The target was a flavodoxin-like domain-containing protein from Bellilinea.

Its sequence was: MVETSNWIPKDAILVTYATRSGSTAEVAEVIAYEIGQFCGRVDVAPVQRVRDLRPYWAVVLGSPVRHARWLPEAIAFLSAQRATLRLRLMGVFQLCGSLCQDTPQNREAARQAYEEIRRTFPEFRPLEVGMFAGRVSEEMLQHAVHGGQTALKPGDWRDWEAIREWGQKMGKILFGMCQPSLPVRLPPEKL

The starting minibinder was: MPKPIRYSDMTPEQQREFDSMYLRVLALAGQKGDAEDAGDKAEAQRVQDRIDALNAEVQEWYRRQ

Computed backbone of the complex, before any changes:
């Protein structure tokens, strides 16, 4: 069945997130800044404050990974906005504390968290998926002590260069589908 | 570079043209995801090349408005 296209893209991009310690929110702010260098208006809000997606023609969603899963409020957001999001250009990113050690095993574990989202919401096809190390707190370690799991080390393992580069990549892709309202980056020879 | 026109300032014909390109990108995002799920790296790259080409088409379309 073909739906009519009276559904019209709007003026803004939304970067939204779930977070516990604030580390994902900080990443979302940086990603939004980088997208904004190409695409004009970018709003940033936690998923709990987003009621209406009609203003947004593209949505970037971020969540930390806890116990191999995205946070429940990120899942709830996808479920509640399912009908609208299938008609939006999307990017997603996740922060996974286990990527503080960049091993094939830890990369696969991080990928499996996203694969669960893919299984649950097969209709969502993000233009890009970002997978980054996160910030590891002492509180997170308390829950790992009895499990005998891979040793996590407290610290801020976020790779800000990779995060900024991913935000720039998203901005360039979204600029091509364009919601223009600000000057684009000049060609390198004019800088 | 000239600033592109805002969607709300477009004529109905311009909006229809933009919407057509937007829906094509959305469909290509789905095809890329399908190729990635199948482990078909060559197809995923081919679809990415089509996305890049369509992005360039959108940019050129803006210049002509």

All structures and binding effects here, however plausible, were computed rather than measured.

The first variant changed binder Gly33 to His and Glu36 to Lys, and predicted binding improved greatly. Both sat in the first helix. Glycine had offered only a backbone hydrogen bond to target Arg125, whereas the histidine hydrogen-bonded to target Tyr114 and lay against Arg118, Arg125 and Pro126. The lysine replaced an unengaged glutamate and paired with target Glu128. Either the added ring or the complementary charge could have helped, and this became the working design.

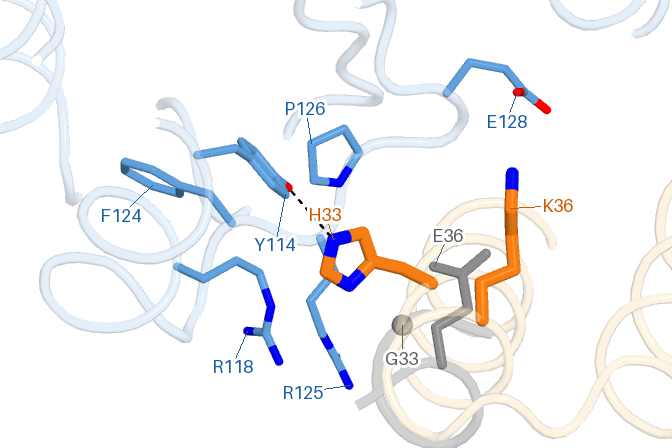
Gly33 to His and Glu36 to Lys, with old side chains gray, new ones orange, and target residues including Tyr114, Arg125 and Glu128 blue. Only one of the repeated predictions is pictured each time, with dashes for its possible hydrogen bonds; some don't hold up in repeat predictions, and the text doesn't count them.

With binder Tyr7 to Leu and Leu23 to Met, the predicted interface was better than the working design's. Yet the leucine, in the opening loop, only grazed target Ile8 and Pro9, where tyrosine had packed, and the methionine traded packing on target Trp7 for a brush with Leu87. Binder Tyr62 regained contact with target Pro180, but the contacts did not readily explain the gain. Both substitutions were kept.

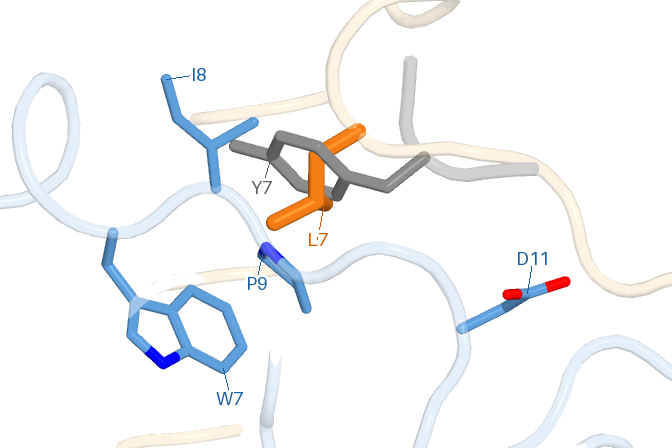
Tyr7 to Leu beside target Trp7, Ile8, Pro9 and Asp11.

Changing binder Pro4 to Arg made no real difference to predicted complex formation. Proline had rested on target Gln179, and arginine rested on target Ser181 instead, apparently an even exchange. The working design stood.

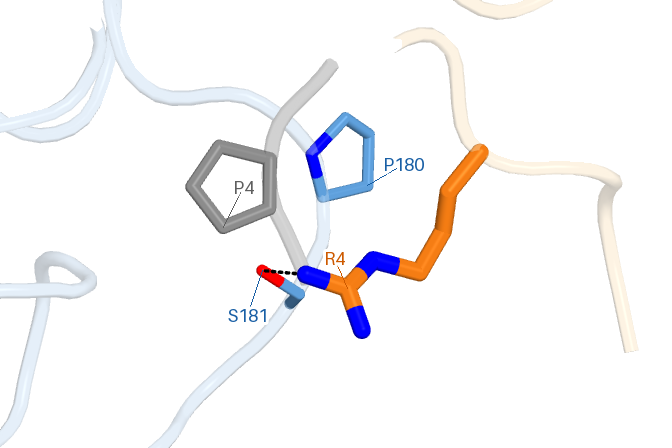
Pro4 to Arg near target Pro180 and Ser181, with the old binder overlaid on the new pose.

Combining Pro4 to Arg with Leu7 to Tyr and Asp19 to Asn was predicted to make the binder stick more tightly. The pose shifted, and arginine now hydrogen-bonded to the target backbone at Phe175, Gly176 and Cys178, a role suited to its several donor groups. The restored tyrosine packed against target Ile8, and the asparagine against target Trp7. Since arginine alone had made little difference, the gain seemed to need one or both companions. All three were carried forward.

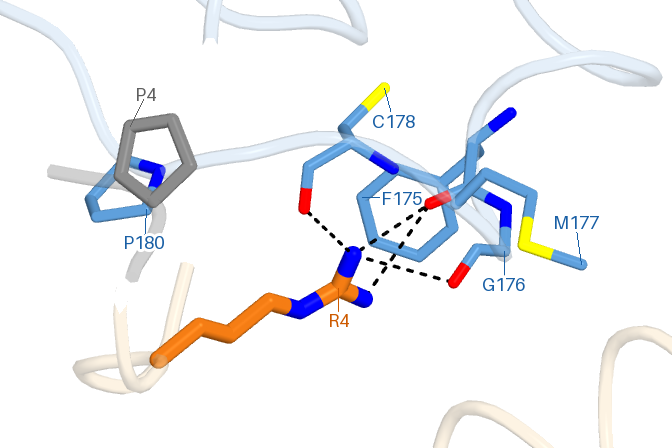
Pro4 to Arg near target Phe175, Gly176 and Cys178, with the old binder overlaid on the new pose.

After binder Tyr22 to Phe and Val58 to Ile, predicted binding deteriorated sharply, and the complex could not be modelled reliably. The tyrosine had lain among target Trp7, Leu89 and Met177 while hydrogen-bonding to the backbone of Trp57 and Leu89. Phenylalanine lacks the hydroxyl for those bonds, a plausible cause, although the second helix also gained bulk where valine had met target Gly176 and Met177. Neither substitution was kept.

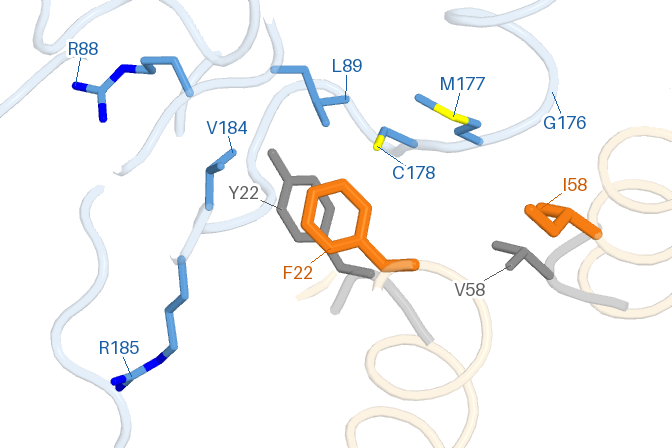
Tyr22 to Phe and Val58 to Ile, with target Leu89, Gly176 and Met177.

For binder Arg4 to Gly, Asp34 to Glu and Tyr62 to Lys, the computed interface was far worse, and the variant was dropped. Glycine removed the side chain that had gripped the target backbone, glutamate lengthened the partner of target Arg125, and lysine replaced a tyrosine bonded to target Gln179. With no trustworthy pose, their effects could not be separated.

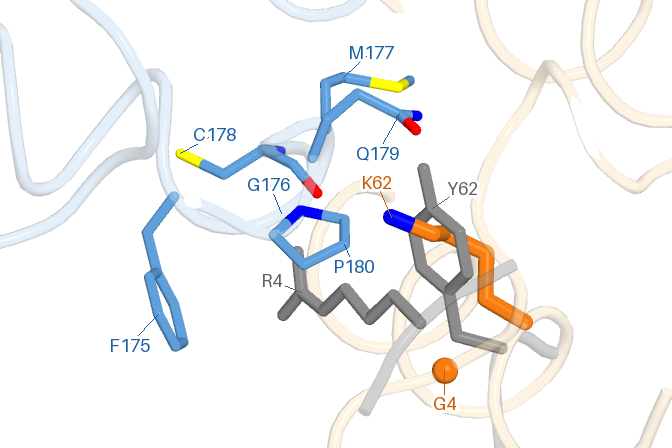
Tyr62 to Lys and Arg4 to Gly near target Phe175 through Pro180, with the variant overlaid on the earlier pose.

Binder Val25 to Leu brought a predicted gain in complex formation and joined the working design. This first-helix position kept its contact with target Leu89 but lost that with Met177, while binder Asn55 went from touching target Gly176 to hydrogen-bonding with its backbone. The longer hydrophobic side chain may have seated the helices more favorably.

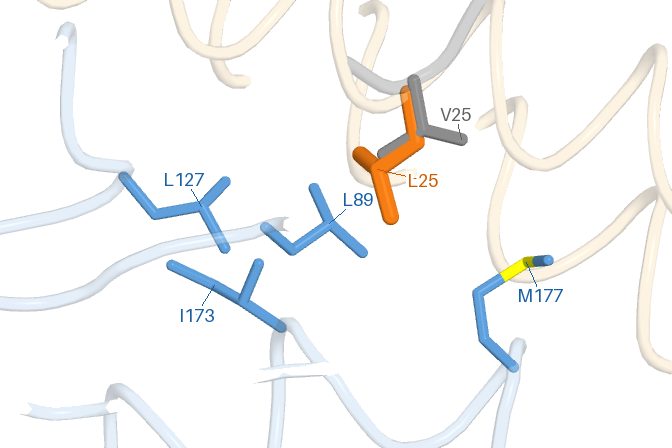
Val25 to Leu among target Leu89, Leu127, Ile173 and Met177.

Lys36 to Asp with Asn55 to Gln was expected to make the binder hold much less tightly. Aspartate gave up the salt bridge to target Glu128, and the longer glutamine kept the backbone bond to target Ile173 but not that to Gly176. Binder Arg4, Tyr7 and Lys32 also lost hydrogen bonds, suggesting a disturbance across the interface. The pair was discarded.

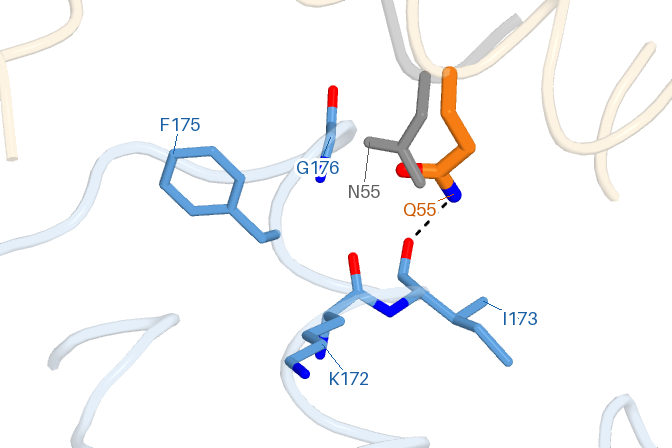
Asn55 to Gln beside target Lys172, Ile173, Phe175 and Gly176.

Predicted binding after binder Met23 to Tyr remained comparable. Methionine had packed against target Trp7, while tyrosine only skimmed Trp7 and Leu87, so this contact seemed to matter little. Methionine stayed.

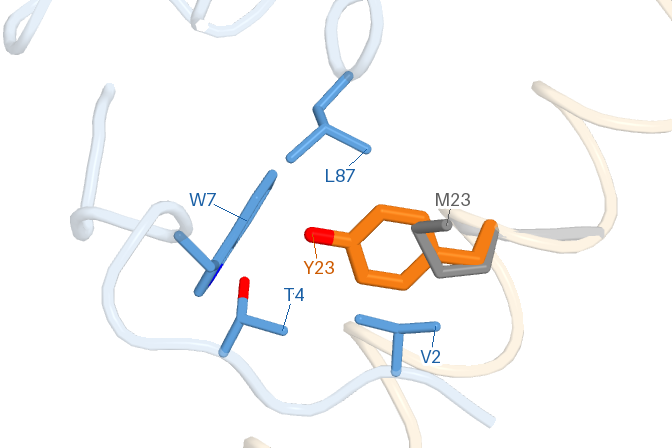
Met23 to Tyr near target Trp7 and Leu87.

The modelled interface for binder Arg4 to Ile and Ala29 to Leu was much poorer than the working design's, and no dependable pose emerged. Isoleucine could not supply arginine's hydrogen bonds, and leucine may have been too large where alanine had fitted against target Leu127. Either could have been responsible, and neither was retained.

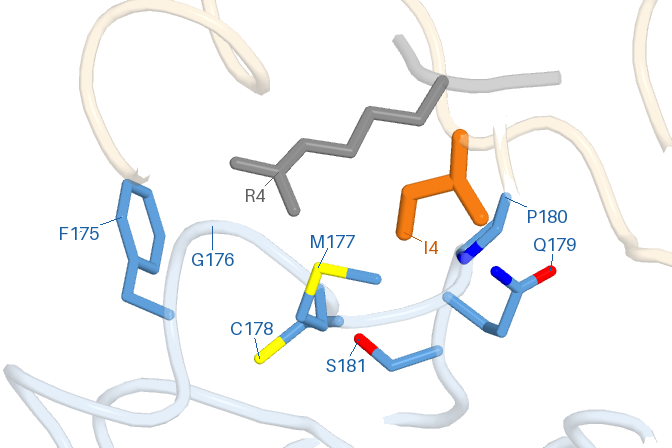
Arg4 to Ile near target Phe175 through Ser181, with the variant overlaid on the earlier pose.

Binder Arg4 to Asp with Leu26 to Ala meant a large predicted loss in complex formation. Aspartate still touched target Pro180 but made none of arginine's backbone bonds. Alanine scarcely reached target Leu89, where leucine had covered both Leu87 and Leu89. New hydrogen bonds from binder Gln59 to the target backbone apparently could not compensate, and the variant was set aside.

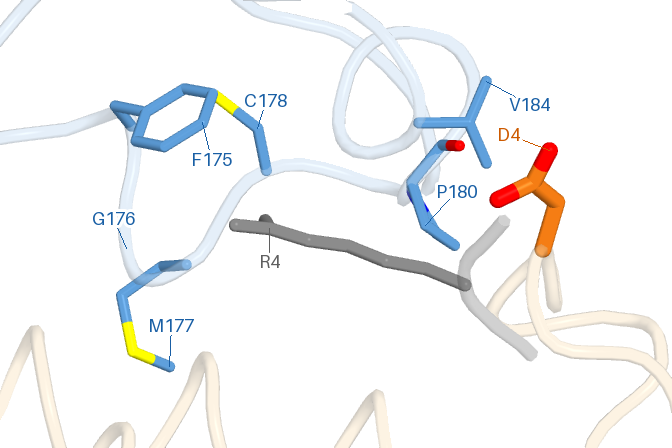
Arg4 to Asp near target Phe175, Gly176, Cys178 and Pro180.

Put simply, Met1 to Phe left the binder sticking about as before in the prediction. Methionine had touched target Phe175, and the ring also reached Cys178, Gln179 and Pro180. Extra contact at a presumably mobile chain end may have been worth little, and the working design was unchanged.

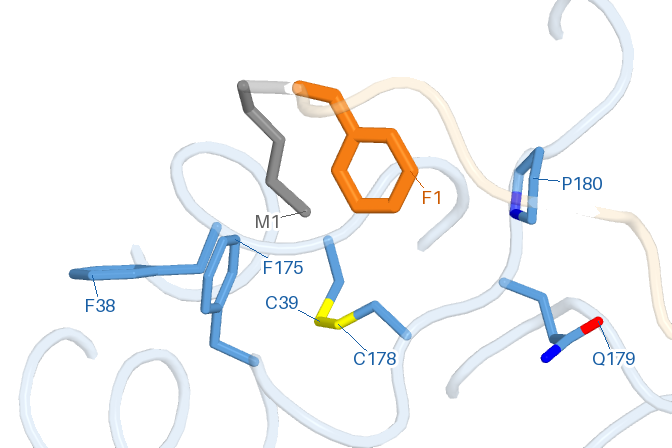
Met1 to Phe near target Phe175, Cys178, Gln179 and Pro180, with the old binder overlaid on the new pose.

After binder Lys36 to Glu and Val58 to Ile, computed binding stayed similar, and neither was adopted. Glutamate lost the bridge to target Glu128 but also removed a positive charge from beside target Lys169. Isoleucine met target Gly176 and Met177 just as valine had. By inference, the earlier paired losses owed more to Tyr22 to Phe and to Asn55 to Gln, though neither had been tried alone.

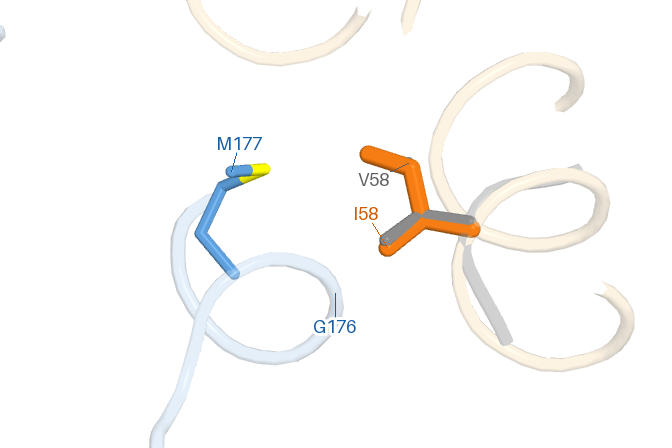
Val58 to Ile against target Gly176 and Met177.

With binder Tyr22 to Trp and Tyr62 to His, the predicted interface was far worse. Tryptophan still packed against target Leu89 and Met177, but the backbone bonds to Trp57 and Leu89 were gone. Histidine lost the bonds to target Cys178 and Gln179 and hardly reached Gly176. Aromatic character alone seemed insufficient at one or both positions, so both tyrosines stayed.

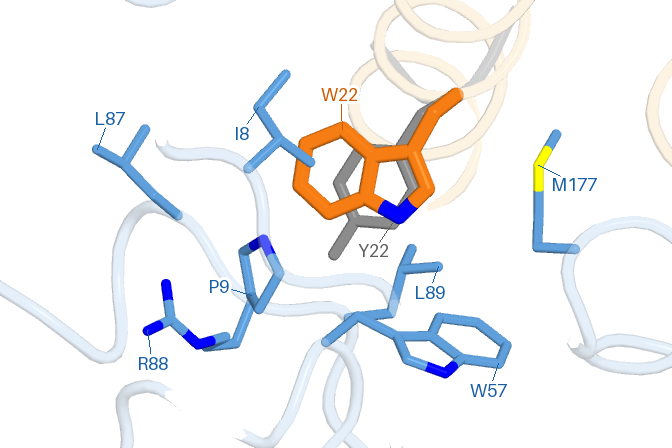
Tyr22 to Trp among target Trp57, Leu87, Arg88, Leu89 and Met177.

For binder Asn19 to Phe, Leu26 to Thr and Ala29 to Val, the predicted consequence for the complex was a large loss. Phenylalanine added contact with target Thr4, and valine with target Leu89, but the small, polar threonine lost target Leu87 and only brushed Leu89. Binder Lys32 also lost its bond to the backbone of target Leu127. Shortening binder Leu26 was again a suspect, though crowding by valine remained possible. None was kept.

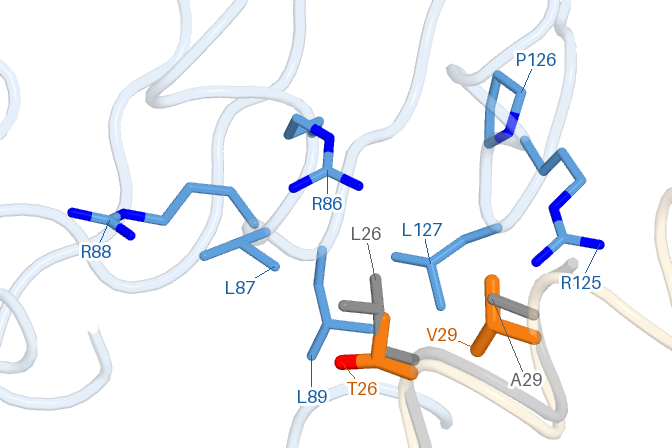
Ala29 to Val and Leu26 to Thr near target Leu87, Leu89 and Leu127.

Asn19 to Tyr was predicted to leave the binder holding about as tightly as before. Tyrosine found no lasting partner, and both this position and binder Met23 lost contact with target Trp7. A new bond from binder Arg6 to the backbone of target Pro180 may have offset that. Asparagine was retained.

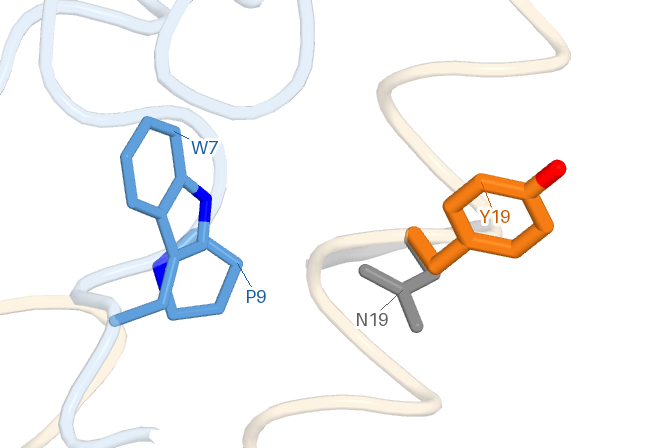
Asn19 to Tyr near target Trp7 and Pro9.

Modelled binding after binder Asn19 to Asp remained comparable. Aspartate likewise lost the contact with target Trp7, with nothing gained elsewhere, suggesting that this position contributed little. The working design stood.

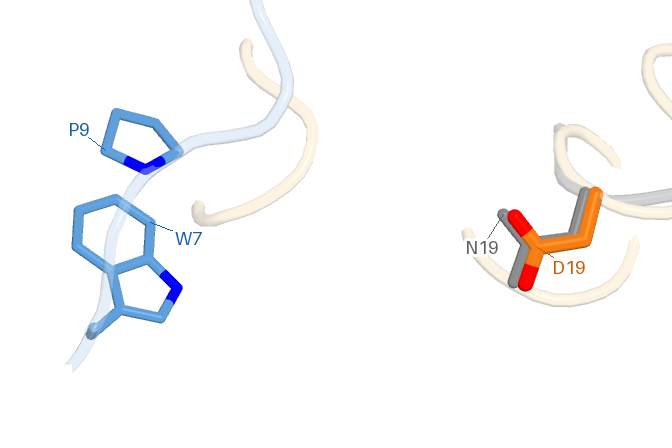
Asn19 to Asp near target Trp7 and Pro9.

The best design overall, predicted to bind far better than the start, carried Pro4 to Arg, Asp19 to Asn, Leu23 to Met, Val25 to Leu, Gly33 to His and Glu36 to Lys.

Its sequence was: MPKRIRYSDMTPEQQREFNSMYMRLLALAGQKHDAKDAGDKAEAQRVQDRIDALNAEVQEWYRRQ

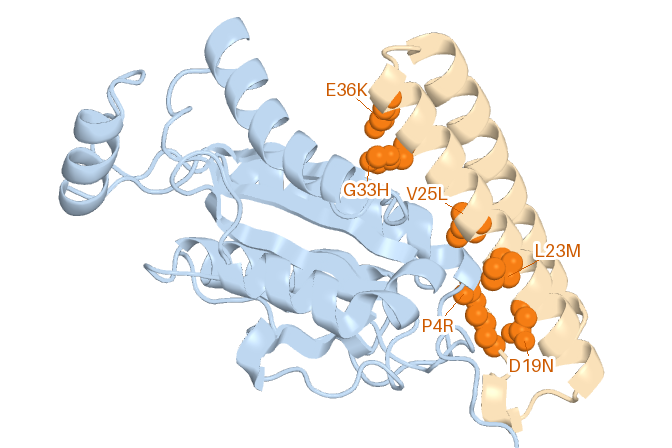
The whole final complex, with the target pale blue, the binder pale orange and side chains that differ from the start as orange spheres.

The predictions favored a hydrophobic center on the binder's first helix, with Leu25, Leu26 and a small Ala29 covering target Leu87, Leu89 and Leu127. Only Leu25 earned its place through a single substitution, so the other preferences were inferences. Beside that center, binder His33 engaged target Tyr114, while binder Lys32, Asp34 and Asp37 met opposite charges on target Glu128, Arg125 and Arg118.

They also favored side chains able to hydrogen-bond to the target's backbone: binder Tyr22 for target Trp57 and Leu89, and binder Arg4, Asn55 and Tyr62 for the target stretch from Ile173 to Cys178. Binder positions 1, 19, 23, 36 and 58 tolerated some change. What the predictions counseled against was replacing those hydrogen-bonding side chains, even with close relatives, shrinking binder Leu26 or enlarging binder Ala29.